# Design review: an antibody Fv against a SnoaL-like domain protein

Target, a SnoaL-like domain-containing protein from Alphaproteobacteria: MVRFLDAWARKSVEDIISMVTDDVVLESAFGPDSHGKRFVGKKAFAEGTVRFFDVLKDMSSKDRTYAIMGDKGFTEATRTYTDAAGKRVTVRVCDIFDFRDGKVSSKRAYIKQLTAE

Starting Fv: VH: EVQLQESGPSLVKPSQTLSLTCSVTGDSSDFKLSSWIRKFPGNKLEYMGYILTDDVYSYHPSLKSRISITRDTSKNQYYLQLNSVTTEDTATYYCARRNLTYWGQGTSVTVSS VL: DIVLTQSPATLSVTPGDSVSLSCRASQSVGRGLHWYQQKSHESPRLLIKYTSQSISGIPSRFSGSGSGTDFTLSINSVETEDFGMYFCQQSQNFLFTFGGGTKLEIK

Co-folded model of the target and the binder:
């Protein structure tokens, strides 16, 4: 998990993919379904990850905390990025991980929804 | 051992299409950001773009209207096409992988009448 | 575009001198800043990745530091083989950009 989070912070798709199972599932915080957009398998996972990094320009995270309990883990962080409209966004994010055989088998992303008062 | 080799013409006439091939050995084509970079006279480097899959690729905005990067995974090759070249496209062209860790030796392309 | 500004454009030194090359980004690149050496008729060679991470086969006299927008490549006791061009590159965005380069030449 720690090595995965480091590879994610570096935006190293190849390192990220080396740490996932063949049947890995990525659920984005965004998408048309209740679980967001879902990407299944290494190919879809890689494609979803690259598109995610391309969409969230200048993305960085700070104040990261995490916990690992058996075959599950989670992390929280403050994410800052520039959205497609050019606005700077700061938001709290959470990811839930499942592990199998020392690799990530799923990553489910959640994000605080920013609304007008 | 990862090795990349560029191939293609060394001379192209203005208005024609430049086509280059990058042949890769010692590395799979799966899940690799496969890049093209060029170096102009005067030692300026420009990142031209990348391809990950047939559906996921991106190009430098100044080239977007005339560049194409494609691949053939069965041959472990990827390709650069640059349309409507001018003398300003004269450069040494490189392919690279693994976050620009492995580079080809470069191929010099001159655009001239 | 993330613009990388390298300074100085040219640095003239005697072998044995210690030098620092600067790269400044127009916006934060976190630690996603890398350094390359390019000698005449050669491909670029990765020297330092992710600000300060060493590369196998690169002499230990090369080191990197910095964060955010301000980065430095240090060469401790320059050797004659070190003369050439040095470029920084950012990977914060996948459309990478390069600095304009610093030429390291013999005085």
């Amino acid at each position: 998990m720690v090595r995965f989070l480091d590879a994610w912070a570096r935006k190293s798709v190849e390192d990220i993919i080396s740490m996932v199972t063949d049947d890995v599932v990525l659920e984005s915080a965004f998408g048309p379904d209740s679980h967001g957009k879902r990407f299944v398998g290494k190919k879809a996972f890689a494609e979803g990850t690259v598109r995610f990094f391309d969409v969230l320009k200048d993305m960085s995270s700070k104040d990261r905390t995490y916990a690992i309990m058996g075959d599950k883990g989670f992390t929280e962080a403050t994410r800052t990025y520039t959205d497609a409209a050019g606005k700077r966004v700061t938001v709290r994010v959470c990811d839930i991980f499942d592990f199998r055989d020392g690799k990530v088998s799923s990553k489910r992303a959640y994000i605080k929804q920013l609304t007008a008062e | 051992e990862v090795q990349l080799q560029e191939s293609g013409p060394s001379l192209v006439k203005p208005s024609q299409t430049l086509s280059l091939t990058c042949s890769v050995t010692g590395d799979s084509s799966d899940f690799k950001l496969s890049s093209w970079i060029r170096k102009f006279p005067g030692n300026k480097l420009e990142y031209m773009g990348y391809i990950l899959t047939d559906d996921v690729y991106s190009y430098h905005p100044s080239l977007k209207s005339r560049i194409s990067i494609t691949r053939d995974t069965s041959k472990n090759q990827y390709y650069l096409q640059l349309n409507s070249v001018t003398t300003e496209d004269t450069a040494t062209y490189y392919c690279a992988r693994r976050n620009l860790t492995y580079w080809g030796q470069g191929t010099s392309v001159t655009v001239s009448s | 575009d993330i613009v990388l500004t390298q300074s100085p454009a040219t640095l003239s030194v005697t072998p044995g001198d210690s030098v620092s090359l600067s790269c400044r980004a127009s916006q934060s690149v976190g630690r996603g800043l890398h350094w390359y050496q390019q000698k005449s008729h050669e491909s670029p060679r990765l020297l330092i990745k992710y600000t300060s991470q060493s590369i196998s086969g690169i002499p230990s006299r090369f080191s990197g530091s910095g964060s955010g927008t301000d980065f430095t490549l240090s060469i401790n006791s320059v050797e004659t083989e070190d003369f050439g061009m040095y470029f920084c590159q950012q990977s914060q965005n996948f459309l990478f950009t390069f600095g304009g380069g610093t030429k390291l030449e013999i005085k």

The site is mostly helix and loop. The heavy chain covers target E14, I17 and the K42–R51 helical face, while the light chain reaches target R10, K11 and the loop around D58. Numbering is sequential along each chain, with no antibody scheme applied.

Every structure here, and every gain, loss or tie, is a computational estimate rather than a measurement. Each step modifies the parent, meaning the best design so far.

## Step 1: light G30Q

Light G30, in CDR-L1, makes no lasting target contact. Introducing G30Q raises predicted affinity, and the change carries forward. The glutamine hydrogen-bonds to the target M59 backbone and rests against S60, while light Q92 gains a hydrogen bond to target K11. A long polar side chain probably reaches groups that glycine cannot.

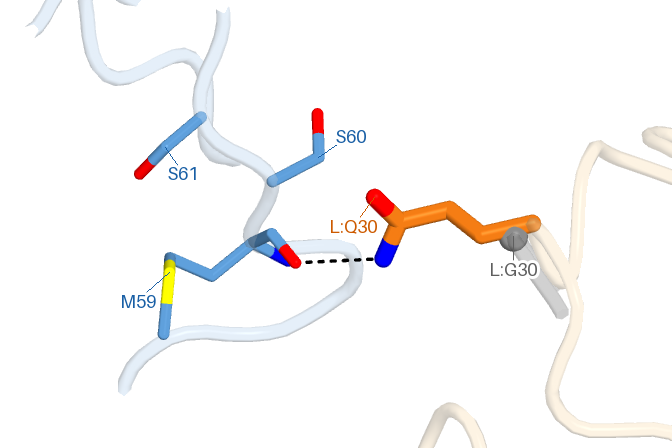
Light G30Q beside target M59, S60 and S61, with the old residue gray, the new one orange and target residues blue. In every panel, a dashed line is a polar contact in that particular model; a bond that most other predictions lack is treated as absent in the text.

## Step 2: light G32L and Q53E

Light G32 has no stable contact, and light Q53, in CDR-L2, only grazes target R10. Checked computationally, the pair looks like an upgrade and joins the parent. Light L32 lies against target R10 and K11, light E53 forms a salt bridge with R10, and heavy L33 picks up target V13. Basic side chains offer both greasy stems and charged tips, so either change could be responsible.

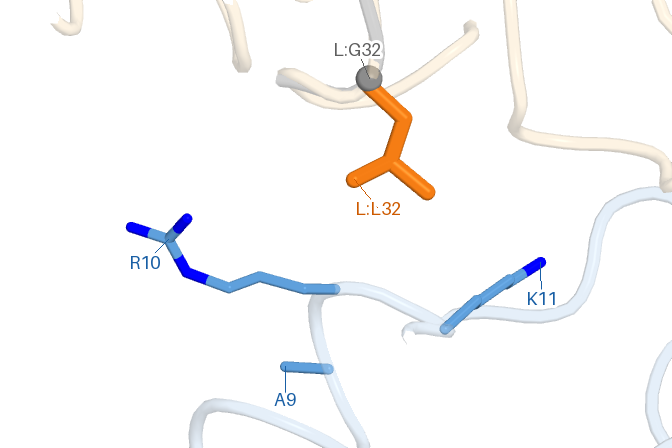
Light G32L near target A9, R10 and K11.

## Step 3: light F94M

Light F94, in CDR-L3, touches target K11, V13, V50 and F53. The F94M variant is a keeper, predicted to bind better than the parent. Methionine contacts target F53 and D54 but gives up the rest. Its flexibility may ease the fit, though the contacts alone do not explain the gain.

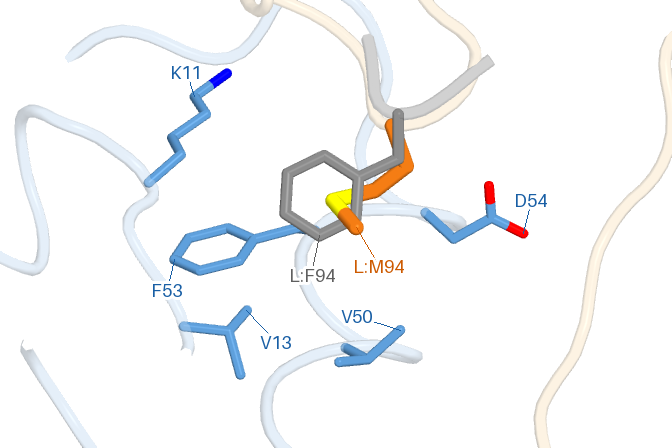
Light F94M among target K11, V13, V50, F53 and D54.

## Step 4: light L32Q and Q92R

Light L32 leans on target R10 and K11. Light Q92 hydrogen-bonds to target K11 and the M59 backbone and touches D58. In the model, these changes render the binder far less potent, so the parent stays. Both new residues find backbone hydrogen bonds, but light R92 puts positive charge beside target K11, and light Q32 retains only R10. Heavy-chain contacts with target A46 and V50 also thin. Repulsion and lost packing are both plausible causes.

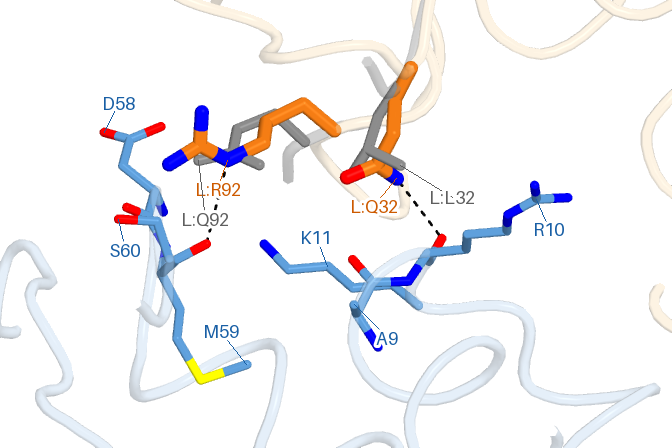
Light Q92R and L32Q near target A9–K11 and D58–S60.

## Step 5: light N93R

Light N93 rests on target K57 and hydrogen-bonds to both the backbone and side chain of D58. Should the binder carry N93R, its affinity is expected to fall, and the change is dropped. Arginine forms a salt bridge with target D58 in place of those contacts, and light Q92 loses its bond to target M59. The compact amide apparently fits this loop better than a long cation.

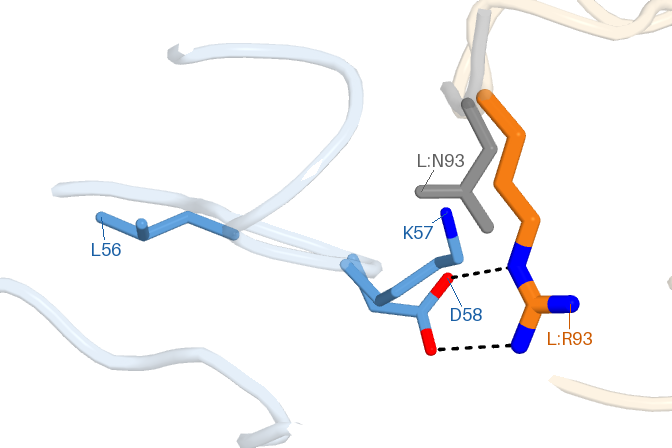
Light N93R beside target L56, K57 and D58.

## Step 6: heavy L52F

Heavy L52, in CDR-H2, sits on target A46, E47 and V50. The predicted effect of L52F on binding is roughly neutral, so leucine stays. The ring keeps those contacts and adds target V13, but heavy L33 loses target V50. The extra bulk may simply redistribute packing.

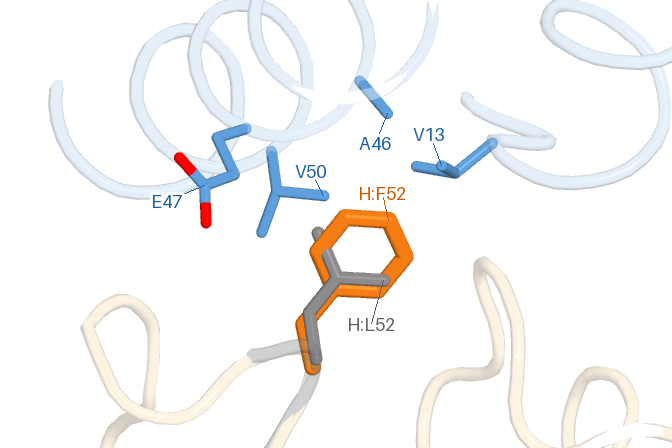
Heavy L52F against target V13, A46, E47 and V50.

## Step 7: heavy F31L and L52V

Heavy F31, in CDR-H1, covers target I17, K42, K43 and A46, next to the patch under heavy L52. Introducing F31L and L52V sharply lowers predicted affinity, and neither is kept. No reliable bound arrangement emerges. Shrinking both side chains may leave the helical face underfilled, but their separate effects are unknown.

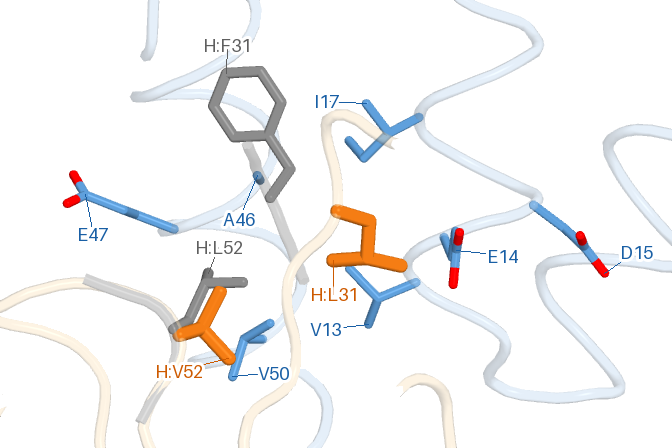
Heavy F31L and L52V, laid onto the parent's pose, near target V13, E14, I17, A46, E47 and V50.

## Step 8: heavy V56T

Heavy V56 nestles against target E47, V50 and R51. In the prediction, V56T looks like a major downgrade, and the parent stands. The variant cannot be placed with confidence. Threonine is nearly valine's shape, so the likely cost is a hydroxyl where a methyl met nonpolar surface.

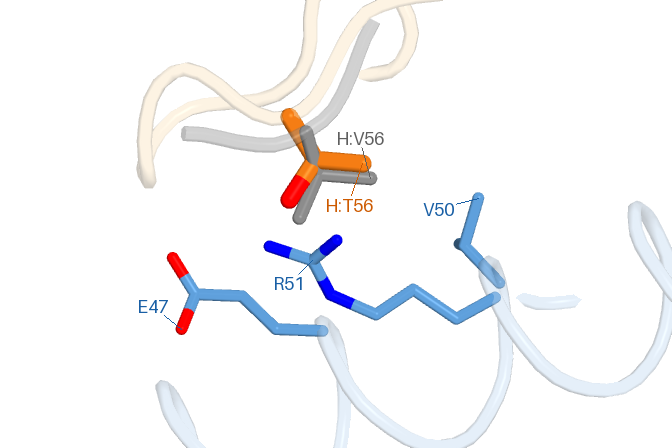
Heavy V56T, laid onto the parent's pose, beside target E47, V50 and R51.

## Step 9: heavy F31Y and light Y50R

Heavy F31 lies on the patch around target I17 and A46, and light Y50 lies against target R10. This variant is dropped, with far weaker predicted binding. The Fv adopts a different pose, with heavy Y31 on target V13 and V50, and light R50 forming a salt bridge and backbone hydrogen bond with target D54. Arginine facing target R10, or the added hydroxyl, may disfavor the original arrangement.

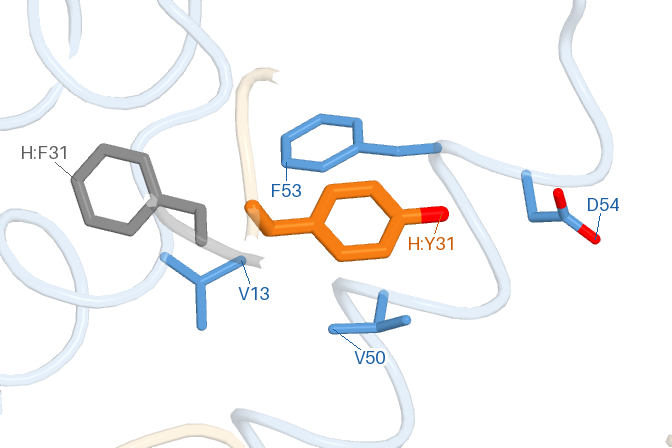
Heavy F31Y near target V13, V50, F53 and D54, with the parent laid onto the new pose.

## Step 10: light Y50H

This change alters only light Y50, the ring against target R10. Y50H is predicted to make the binder less potent than the parent and is set aside. Histidine still touches R10, but the light E53 salt bridge disappears, as does light N93's contact with target K57. Tyrosine's larger ring may hold the arginine in position for pairing.

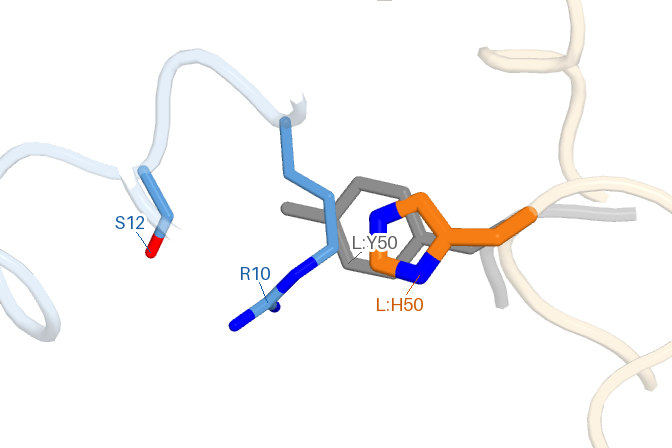
Light Y50H near target R10 and S12.

## Step 11: heavy D55E

Heavy D55 makes a backbone hydrogen bond with target R51 and sits near the like-charged E47. With D55E, computed affinity holds about steady, so the parent is unchanged. The backbone bond persists and the close approach to E47 is gone, suggesting that this repulsion costs little.

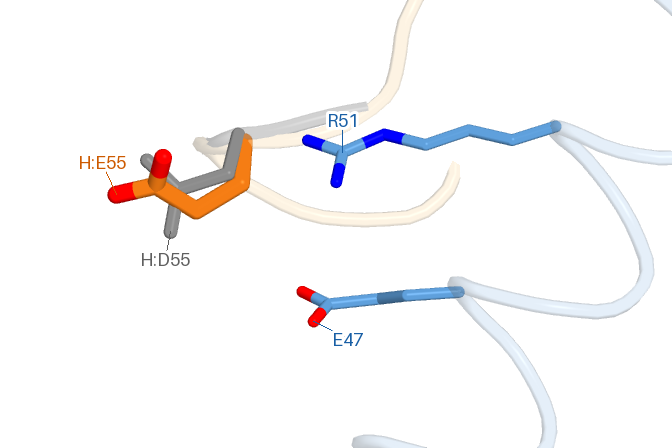
Heavy D55E beside target E47 and R51.

## Step 12: heavy L33F and Y50I

Heavy L33 touches target V13 and V50, and heavy Y50 also meets target V50. The modelled effect of the pair on binding is strongly detrimental, and it is discarded. Heavy F33 keeps target V13 and adds packing and a backbone hydrogen bond with E14, while heavy I50 finds no lasting partner. Heavy L52 and T53 both lose target E47, and L52 also loses A46. Together, the changes probably loosen CDR-H2's hold on the helix.

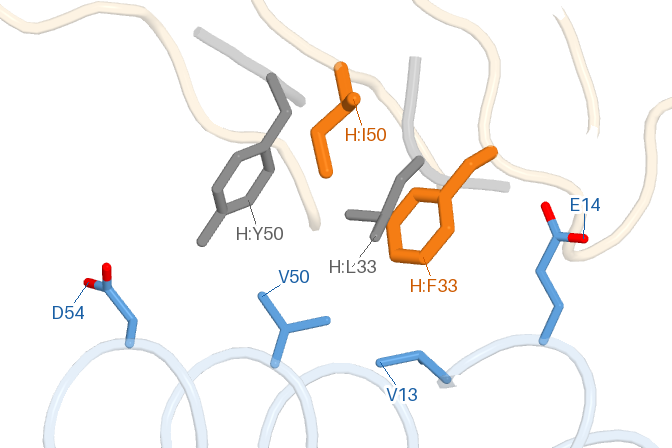
Heavy L33F and Y50I near target V13, E14, V50 and D54.

## Step 13: light L32N and N93T

Light L32 covers target R10 and K11, while light N93 engages target K57 and D58. Introducing both changes greatly lowers predicted affinity, so the parent remains. Light N32 touches target R10 and bonds to the A9 backbone, but light T93 has no stable contact. Heavy N99 gains a hydrogen bond to target S12, while heavy-chain packing on target E47, V50 and R51 weakens. The new bonds evidently cannot offset these losses, though neither change is isolated.

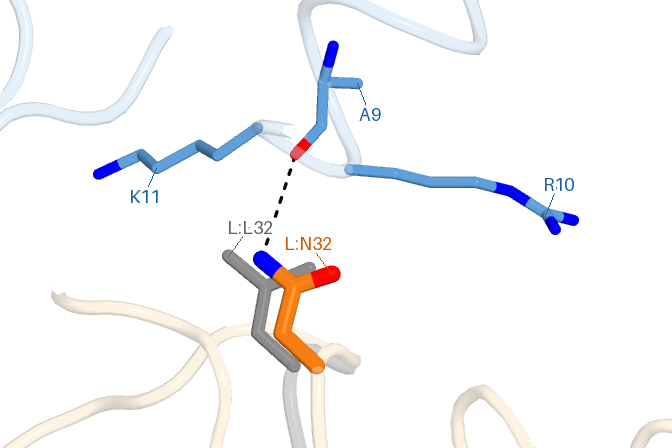
Light L32N near target A9, R10 and K11.

## Step 14: light Y50G

Light Y50 supplies aromatic packing against target R10. Checked by modelling, Y50G looks like a severe downgrade and is not kept. No trustworthy complex is predicted. Glycine removes the ring entirely, so the deeper loss than with histidine supports a need for a broad aromatic surface here.

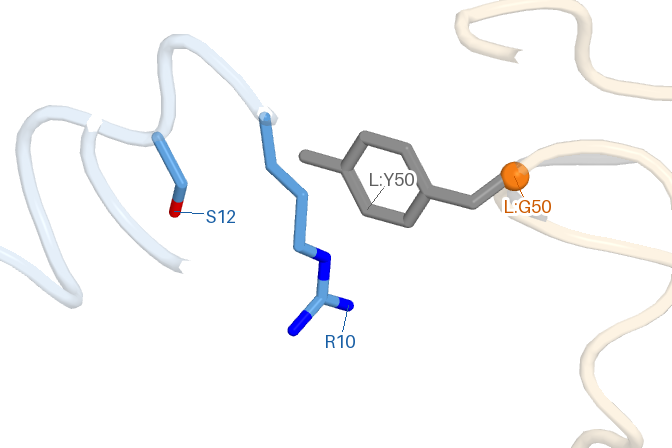
Light Y50G, laid onto the parent's pose, near target R10 and S12.

## Step 15: heavy Y50L and light E53L

Heavy Y50 contacts target V50, and light E53 pairs with target R10. The variant is predicted to bind far worse and is dropped. Its placement on the target is uncertain. Losing the ring, the salt bridge or both could be responsible.

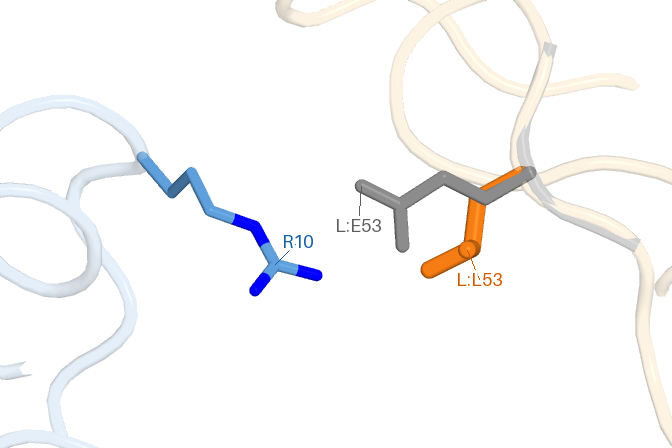
Light E53L, laid onto the parent's pose, beside target R10.

## The resulting design

The best design comes from step 3 and carries light G30Q, G32L, Q53E and F94M. It has a confidently modelled interface and is predicted to bind far better than the start.

Final Fv: VH: EVQLQESGPSLVKPSQTLSLTCSVTGDSSDFKLSSWIRKFPGNKLEYMGYILTDDVYSYHPSLKSRISITRDTSKNQYYLQLNSVTTEDTATYYCARRNLTYWGQGTSVTVSS VL: DIVLTQSPATLSVTPGDSVSLSCRASQSVQRLLHWYQQKSHESPRLLIKYTSESISGIPSRFSGSGSGTDFTLSINSVETEDFGMYFCQQSQNMLFTFGGGTKLEIK

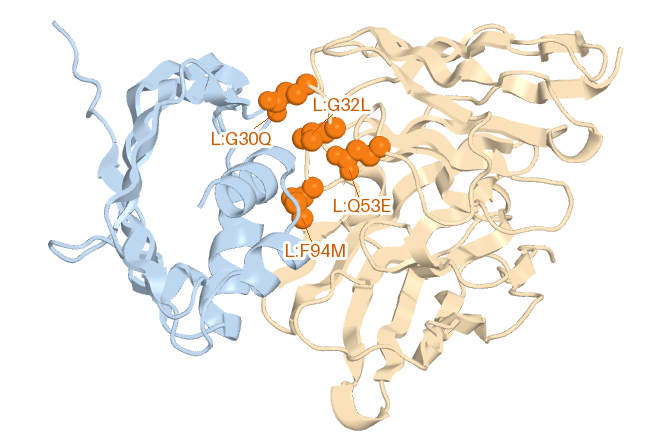
The final complex, with the target pale blue, the binder pale orange and side chains that differ from the start as orange spheres.

## What this target wants

Around target R10 and K11, the predictions favor tyrosine at light 50, with leucine at light 32 and glutamate at light 53, a pair introduced together. Along target K57–S60, they favor neutral amides at light 30, 92 and 93. Methionine is preferred to phenylalanine at light 94, beside target F53.

On the helical face, they favor nonpolar or aromatic cover: heavy F31, L33, Y50, V56, and leucine or phenylalanine at heavy 52. Evidence for the first three comes only from paired changes. Heavy T53 and R98 bond to target E47 and E14 but are never varied, and heavy 55 accepts either acid.

The predictions argue against shrinking light Y50, making heavy V56 polar, or trading a fitted hydrogen-bond network for a salt bridge. Every variant that adds arginine to the light chain also has weaker predicted binding, although only N93R is tested alone.